The starting design, an antibody Fv, sat against a PTS EIIA type-4 domain-containing protein mainly through two loops: CDR-H2 of the heavy chain (HC) and CDR-L3 of the light chain (LC). All structures and binding effects described here came from computation rather than experiment.

Target sequence: MDKPQILLLTHGGWGMSLVKGVRMILGAVDFVDEVPLLPEMTLPEYLGKVKAQVEKLPEGSLILTDVFGGTTTNVGAKLGKDFNIKVYSGLNAPMLLEACSQITFTGALNPDTVLASGQEAVKDVVAEVMNAMNNR

Starting design: VH: EVQLVQSGAEVKKPGSSVKVSCKASGYTFTDYSISWVRQAPGQGLEWMGEIAPEEDFAYYAQKFQGRVTITADESTSTAYMELSSLRSEDTAVYYCARGAEGETYLAYWGQGTLVTVSS VL: NFMLTQPHSVSESPGKTVTISCTRSSGSIGASYVQWYQQRPGSAPTTVIYRDPERPSGVPDRFSGSIDSSSNSASLTISGLKTEDEADYYCQSLDVLYYNLVFGGGTKLTVL

Modelled complex:
């Protein structure tokens, strides 16, 4: 059984920079690919490129996109539905790190905890620090 | 020669729906998206959405999300735009248009369909 | 979602040169190509400029397009004006983030 893959859909292709960061923490990560949306691409061109990657994804794989309601997310949603692959928007470093950690150490993905990790990691950092100080 | 021929003018009552057709010829229908653009009397152009027929994938401008449905029938090489819950401000000329090969600009336009919404 | 703002109208005499501006409200004008369409009364639009300066086959070279990053705007310039150039002109750019063909408000060109 092939290990799950992560497919990143981003405007401009910045997702691989996050992968570089994850590699500093986890070492080898060879199960993440990206289909960037470039400014000159027509919608059919982008759909075709993403479909070619989504149809190869092993069972239990995950699509992560950048902006909710954006082009990458709507294409991802269409193709994720067609091929029964989970799709989460709002790609950030904690989300990717959690997904990559799970594959690295368990060989599988739990999409719910990937989503939760991404959502819970986004803080008003100064406010959090000030609140903790006031409660001491 | 690429041609887009639209259905005839329509008069509709508020609250009803309209479905405009756009029959394409002179090219392989599934190779290109079809956009829908409207123009209220004396006003500018407003993009409503488009469909990629091969993928059966329609993308809508946010303003029209929930009221517009764009579809395509490959067997007749025809795209359709349906606008629901019509109001008087939906009175406009509705155009279908196709992009140039590999480009995002709209190179080929239908003749336009006047939809008038009045009681 | 950004807006493209054009002057409502411009006028100029035959044989002269006119420039129609198209200013982008947010994000860079250079982030996506700018197209220009001509629309005569009662007719569908036709493309006169694409990819900022390019002309489709059949469009006279007296039509030119340009980008000015400092004012965040695009311009359509028509030299050697002819009475047949009297039309409405629309700029258009792609919003890549929320896929949308954004049109400017349109400029009525009168050739006096």
């Amino acid at each position: 059984m092939d290990k799950p893959q992560i497919l990143l859909l981003t405007h401009g292709g910045w997702g691989m920079s996050l992968v570089k960061g994850v590699r500093m923490i986890l070492g080898a990560v060879d199960f993440v690919d990206e289909v960037p949306l470039l400014p000159e691409m027509t919608l059919p061109e982008y759909l075709g490129k993403v479909k070619a990657q989504v149809e190869k994804l092993p069972e239990g794989s995950l699509i992560l996109t950048d902006v909710f309601g954006g082009t990458t997310t709507n294409v991802g949603a269409k193709l994720g539905k067609d091929f029964n692959i989970k799709v989460y928007s709002g790609l950030n470093a904690p989300m990717l790190l959690e997904a990559c950690s799970q594959i690295t150490f368990t060989g599988a993905l739990n999409p719910d905890t990937v989503l939760a990790s991404g959502q819970e990691a986004v803080k008003d950092v100064v406010a959090e620090v000030m609140n903790a100080m006031n409660n001491r | 020669e690429v041609q887009l021929v639209q259905s005839g003018a329509e008069v509709k009552k508020p609250g009803s729906s309209v479905k405009v057709s756009c029959k394409a010829s002179g090219y392989t229908f599934t190779d290109y998206s079809i956009s829908w653009v409207r123009q209220a009397p004396g006003q500018g152009l407003e993009w409503m959405g488009e469909i990629a027929p091969e993928e059966d994938f329609a993308y809508y401008a946010q303003k029209f999300q929930g009221r517009v449905t764009i579809t395509a029938d490959e067997s007749t090489s025809t795209a359709y735009m349906e606008l629901s819950s019509l109001r008087s401000e939906d009175t406009a000329v509705y155009y279908c248009a196709r992009g140039a090969e590999g480009e995002t600009y709209l190179a080929y336009w239908g003749q336009g369909t006047l939809v008038t919404v009045s009681s | 979602n950004f807006m493209l703002t054009q002057p409502h109208s411009v006028s100029e005499s035959p044989g002269k040169t006119v420039t129609i501006s198209c200013t982008r409200s947010s994000g860079s004008i250079g982030a996506s190509y700018v197209q220009w369409y001509q629309q005569r009364p009662g007719s569908a639009p036709t493309t006169v400029i694409y990819r900022d300066p390019e002309r489709p086959s059949g469009v006279p070279d007296r039509f030119s397009g340009s980008i000015d990053s400092s004012s965040n705007s695009a311009s359509l310039t028509i030299s050697g004006l002819k009475t047949e150039d009297e039309a409405d002109y629309y700029c258009q750019s792609l919003d890549v983030l929320y896929y949308n063909l954004v049109f400017g408000g349109g400029t009525k060109l009168t050739v006096l």

Numbering is sequential along each chain, and residues without an HC or LC label belong to the target. HC Phe57 lay across a helical surface formed by Leu43, Leu47, Asn74, Val75 and Lys78, while LC residues 96 to 99 reached His11, Leu37, Pro39 and the stretch from Val67 to Thr71. Each design was made from and compared with the best so far, termed the reference.

The design carrying HC F29S and HC F57Y was predicted to bind far more loosely. HC Phe29 had made no steady target contact, whereas HC Phe57 was central to the interface. No reliable pose emerged, so a poorly accommodated hydroxyl and a destabilised CDR-H1 both remained possible causes.

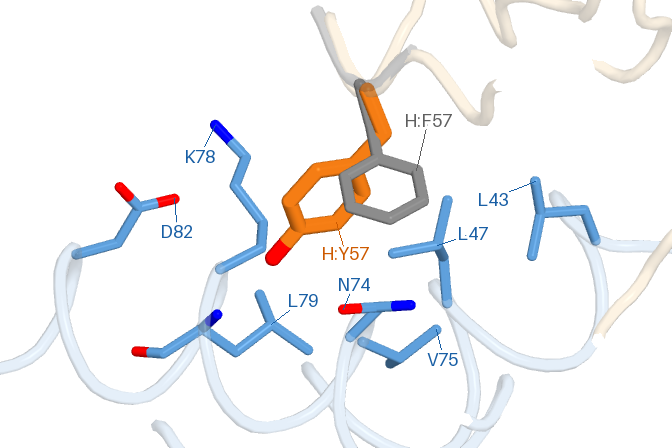
HC F57Y overlaid on the earlier pose near Leu43, Leu47 and Val75, with the old side chain gray, the new one orange and target residues blue. Dashes in these pictures mark polar contacts in a single prediction; the description keeps to bonds found in a majority of the models.

When HC E55D and HC F57N were introduced, predicted binding declined sharply. Both original residues had rested on Leu47. Shortening one and exchanging the other's ring for a small amide may have uncovered this nonpolar surface, although the new complex could not be placed with confidence.

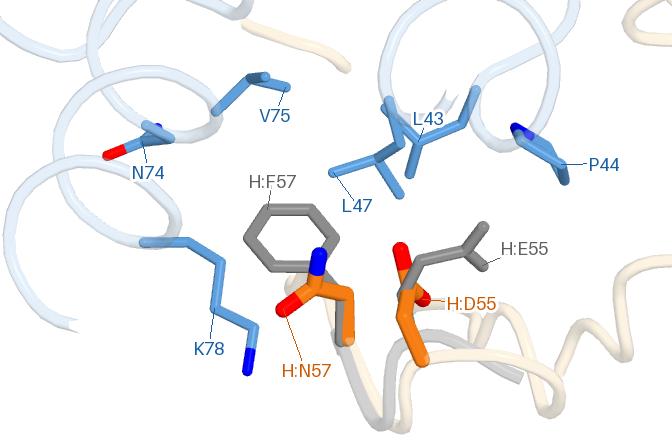
HC F57N and HC E55D overlaid on the earlier pose, beside Leu43, Leu47 and Lys78.

HC S33I with LC Y98L amounted to a large downgrade in modelled binding. HC Ser33 had touched Pro44, and LC Tyr98 had covered Val67, Gly69 and Gly70. A flat ring may suit exposed glycine backbone better than a branched leucine, but the pose was uncertain and neither replacement was tested alone.

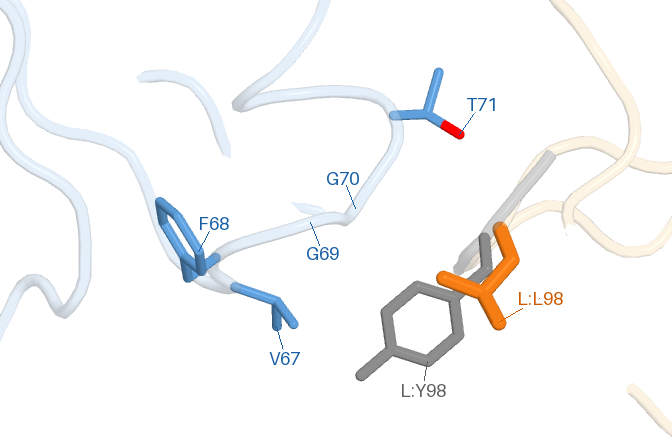
LC Y98L beside Val67, Gly69 and Gly70.

Computed binding after LC L94F and LC Y99S was greatly reduced. LC Leu94 had only grazed Pro39, while LC Tyr99 had packed against Leu43 and Thr71. Without a dependable pose, crowding by the new ring could not be distinguished from loss of the old one.

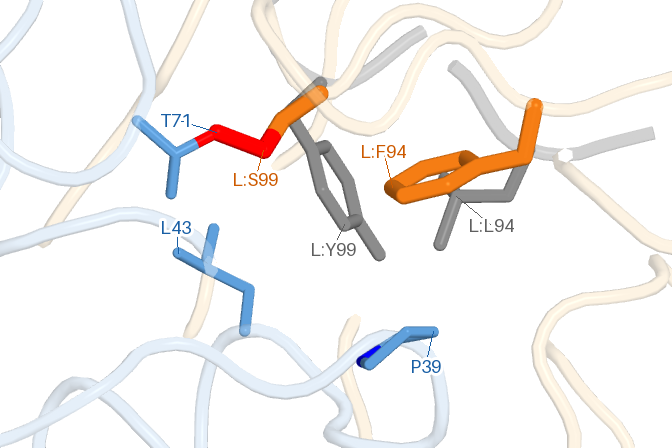
LC Y99S and LC L94F with Pro39, Leu43 and Thr71.

On its own, LC Y99L pushed predicted binding steeply downward. No convincing pose remained. Since leucine is also hydrophobic, the site between Leu43 and Thr71 appeared to require something more of tyrosine, perhaps its reach, flatness or hydroxyl.

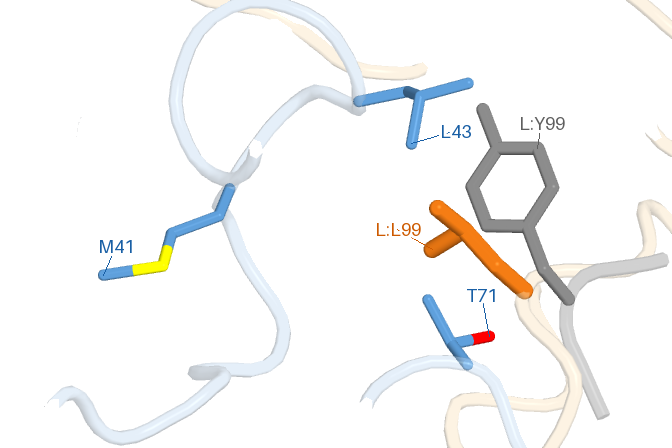
LC Y99L near Met41, Leu43 and Thr71.

With HC E50W and LC Y99F, the Fv was expected to bind more loosely. Both original residues had contacted Leu43, and their new arrangement was unresolved. The loss was milder than with serine or leucine at LC 99, suggesting that the ring mattered; either the missing hydroxyl or the bulky tryptophan could have caused the remaining penalty.

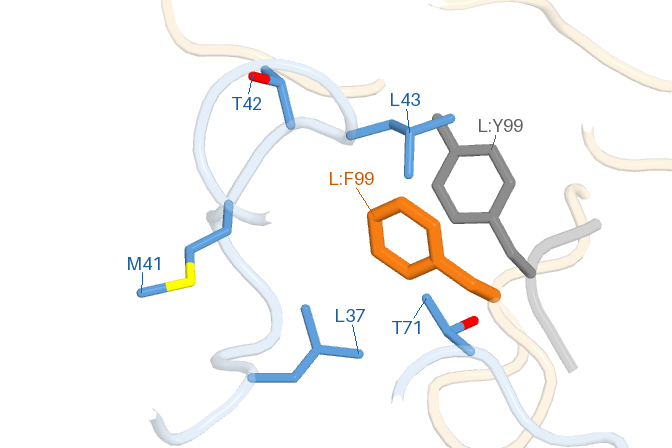
LC Y99F among Leu37, Met41, Leu43 and Thr71.

When HC E103S was introduced, modelled binding held steady, and the starting design remained the reference. Both side chains merely brushed Thr42, consistent with a peripheral position where charge mattered little.

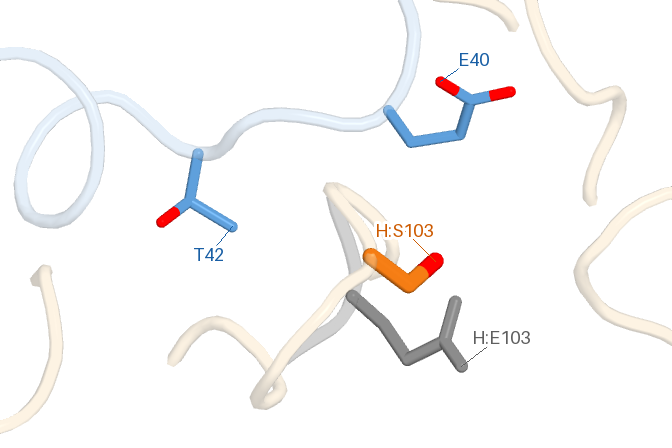
HC E103S near Glu40 and Thr42.

LC V96F represented a predicted upgrade and became the reference. Valine had contacted Leu37 and Pro39; phenylalanine extended this packing to His11 and Leu38. Its backbone kept a hydrogen bond to His11 but lost one to Thr71. The broader ring probably covered a surface that valine had only partly filled.

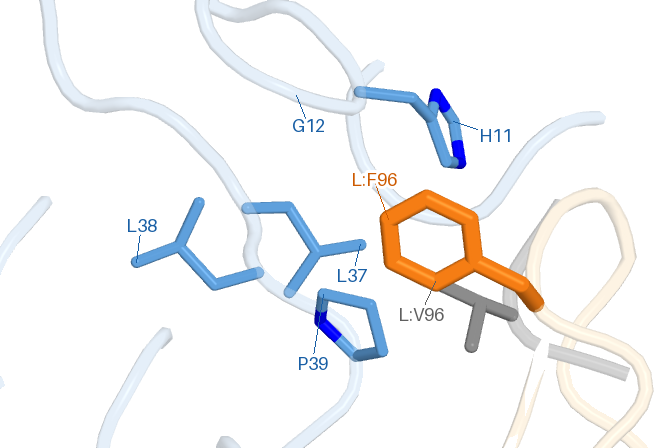
LC V96F against His11, Leu37, Leu38 and Pro39.

Computed binding after HC A52I and LC A31I was improved, and both were carried forward. Each alanine had scarcely reached the target, whereas HC Ile52 packed against Leu43 and Pro44, and LC Ile31 against Pro39. Elsewhere, HC Glu55 gained a salt bridge to Lys51, while HC Phe57 lost contact with Asn74 and Val75. Added nonpolar bulk plausibly closed gaps, though neither replacement could be credited separately.

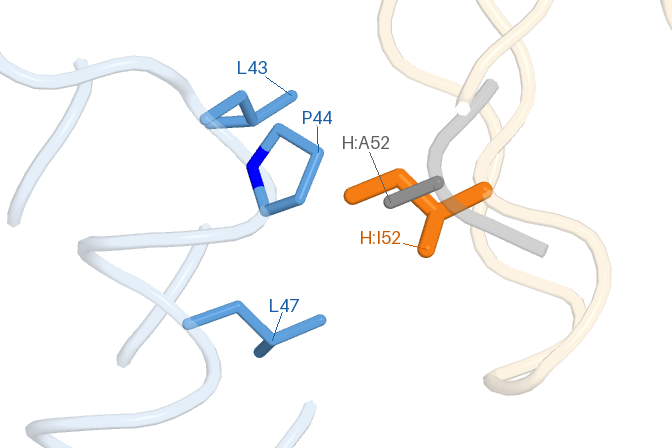
HC A52I beside Leu43, Pro44 and Leu47.

Together, HC Y59N and HC E103Q moved predicted binding upward, giving a new reference. HC Asn59 still met Leu43 but gave up tyrosine's packing against Thr71 and Asn74 and its hydrogen bond to the latter. HC Gln103, like the glutamate, only skimmed Thr42. HC Phe57 regained Asn74 and Val75, but other contacts were lost, leaving the gain without a clear explanation.

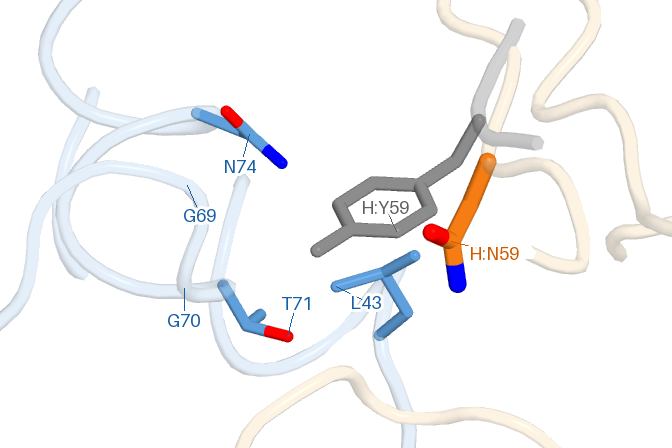
HC Y59N near Leu43, Thr71 and Asn74.

The design with HC E55Q and LC F96N was modelled as binding much more weakly. Neutral HC Gln55 lost the salt bridge to Lys51, and LC Asn96 lost all of the ring's packing. Both kept their backbone hydrogen bonds, which pointed to the side chains. Any relief of repulsion between HC Glu55 and nearby Asp82 apparently did not compensate.

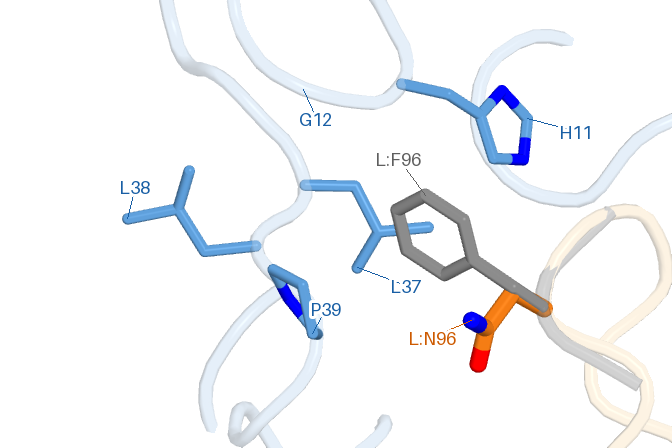
LC F96N beside His11, Leu37 and Pro39.

When HC Q103T was introduced, predicted binding stayed about level, and glutamine was retained. Threonine also made only glancing contact with Thr42, further suggesting that this position tolerated varied polar residues.

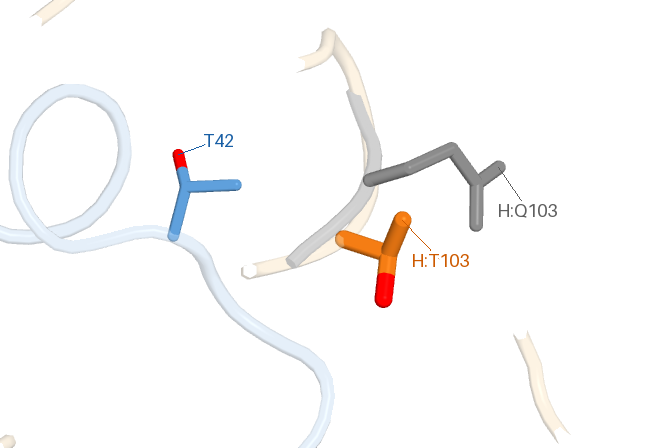
HC Q103T next to Thr42.

LC F96M was a large downgrade in computed binding. Methionine preserved the backbone hydrogen bond to His11 and contact with Pro39, but no longer packed against His11, Leu37 or Leu38. Neighbouring LC Leu97 also lost its packing on His11. A flexible hydrophobic chain thus seemed a poor substitute for a broad, rigid ring.

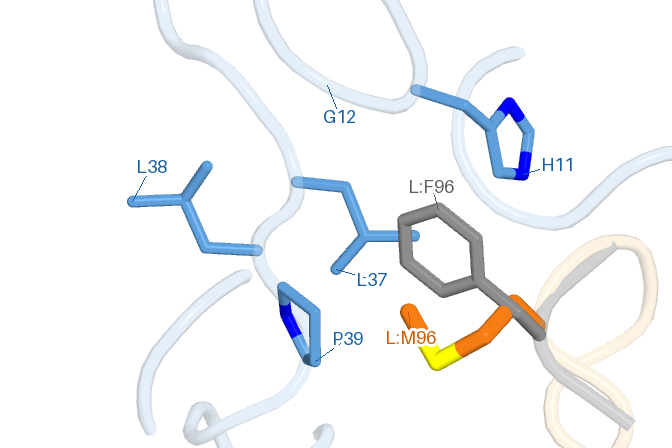
LC F96M with His11, Leu37, Leu38 and Pro39.

Expected binding after HC S33R and HC G102A was much reduced. HC Ser33 had rested against Pro44, whereas arginine found no stable partner; HC 102 remained at the fringe of Thr42. HC Glu50 also lost its packing on Leu43, and HC Glu55 on Lys51. The long arginine may have disturbed CDR-H2, although removing glycine could also have constrained CDR-H3.

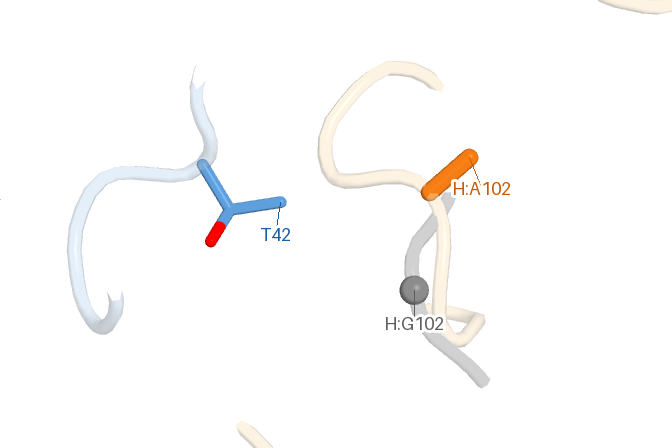
HC G102A near Thr42, with the old binder overlaid on the new pose.

HC E50D and HC F57P drove predicted binding far downward. Both original residues had packed against Leu43, and no trustworthy pose remained. Proline cannot span the helical surface as phenylalanine did and may have distorted the loop, while the shorter acid may have added to the loss.

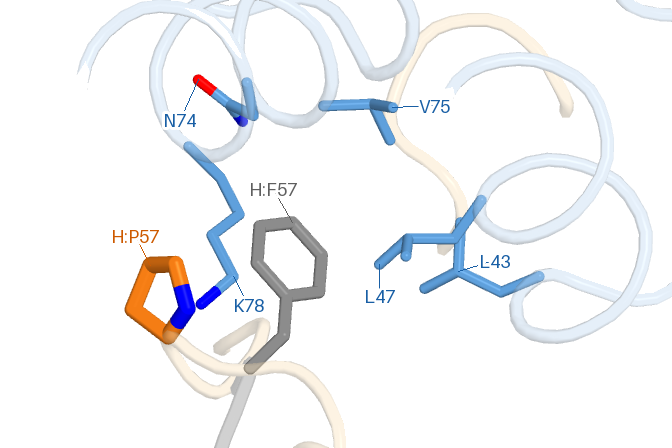
HC F57P overlaid on the earlier pose, facing Leu43, Leu47 and Val75.

With HC I52F and LC F96G, the Fv was predicted to hold the target far more loosely. HC Phe52 maintained contact with Leu43 and Pro44, but LC Gly96 hardly reached His11 and Leu37, and the salt bridge to Lys51 disappeared. Loss of the LC ring was a likely cause, given the methionine result, though crowding at HC 52 could not be excluded.

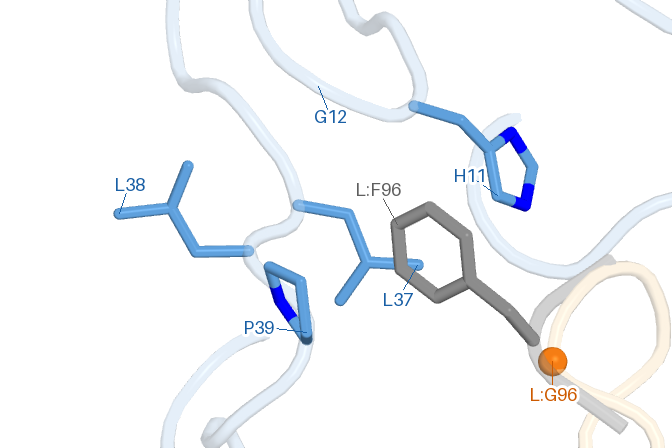
LC F96G near His11, Leu37 and Pro39.

When HC F57W was introduced, computed binding was essentially unchanged, and the reference was kept. Tryptophan retained Leu43, Asn74, Val75 and Lys78 but released Leu47, which HC Ile52 took up. The surface therefore appeared to accept a larger ring without rewarding it.

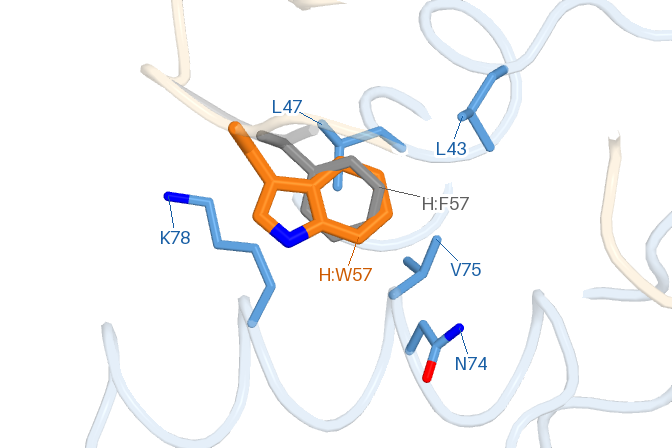
HC F57W among Leu43, Leu47, Asn74, Val75 and Lys78.

The best design overall combined HC A52I, HC Y59N and HC E103Q with LC A31I and LC V96F. It was predicted to bind far better than the starting design, through a confidently modelled interface.

Final design: VH: EVQLVQSGAEVKKPGSSVKVSCKASGYTFTDYSISWVRQAPGQGLEWMGEIIPEEDFANYAQKFQGRVTITADESTSTAYMELSSLRSEDTAVYYCARGAEGQTYLAYWGQGTLVTVSS VL: NFMLTQPHSVSESPGKTVTISCTRSSGSIGISYVQWYQQRPGSAPTTVIYRDPERPSGVPDRFSGSIDSSSNSASLTISGLKTEDEADYYCQSLDFLYYNLVFGGGTKLTVL

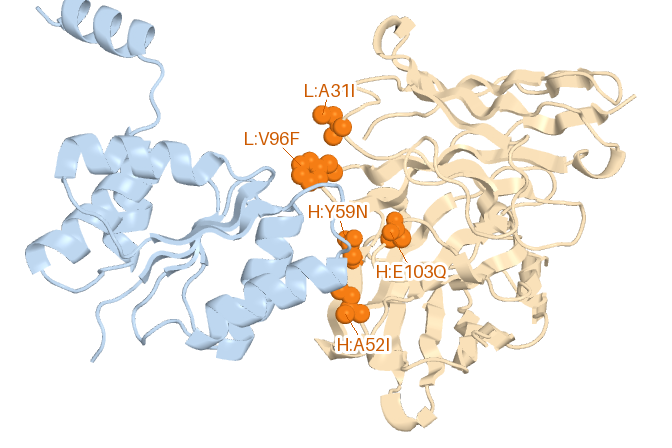
The final complex, with the target pale blue, the binder pale orange and side chains differing from the start shown as orange spheres.

Taken together, the predictions favoured aromatic side chains on both main loops. The clearest preferences were phenylalanine at LC 96, covering His11 and Leu37 to Pro39, and tyrosine at LC 99, which in the final model packed against Leu37, Leu43 and Thr71 and hydrogen bonded to the backbone of Leu38 and Met41. Either phenylalanine or tryptophan suited the helical surface at HC 57. Paired replacements gave less direct support for isoleucine at HC 52 and LC 31, asparagine at HC 59, tyrosine at LC 98 and glutamate at HC 55 opposite Lys51, while HC 103 accepted several polar residues. The predictions disfavoured replacing these rings with small, polar or aliphatic side chains, and, less certainly, adding bulk at HC 33 or a hydroxyl at HC 57.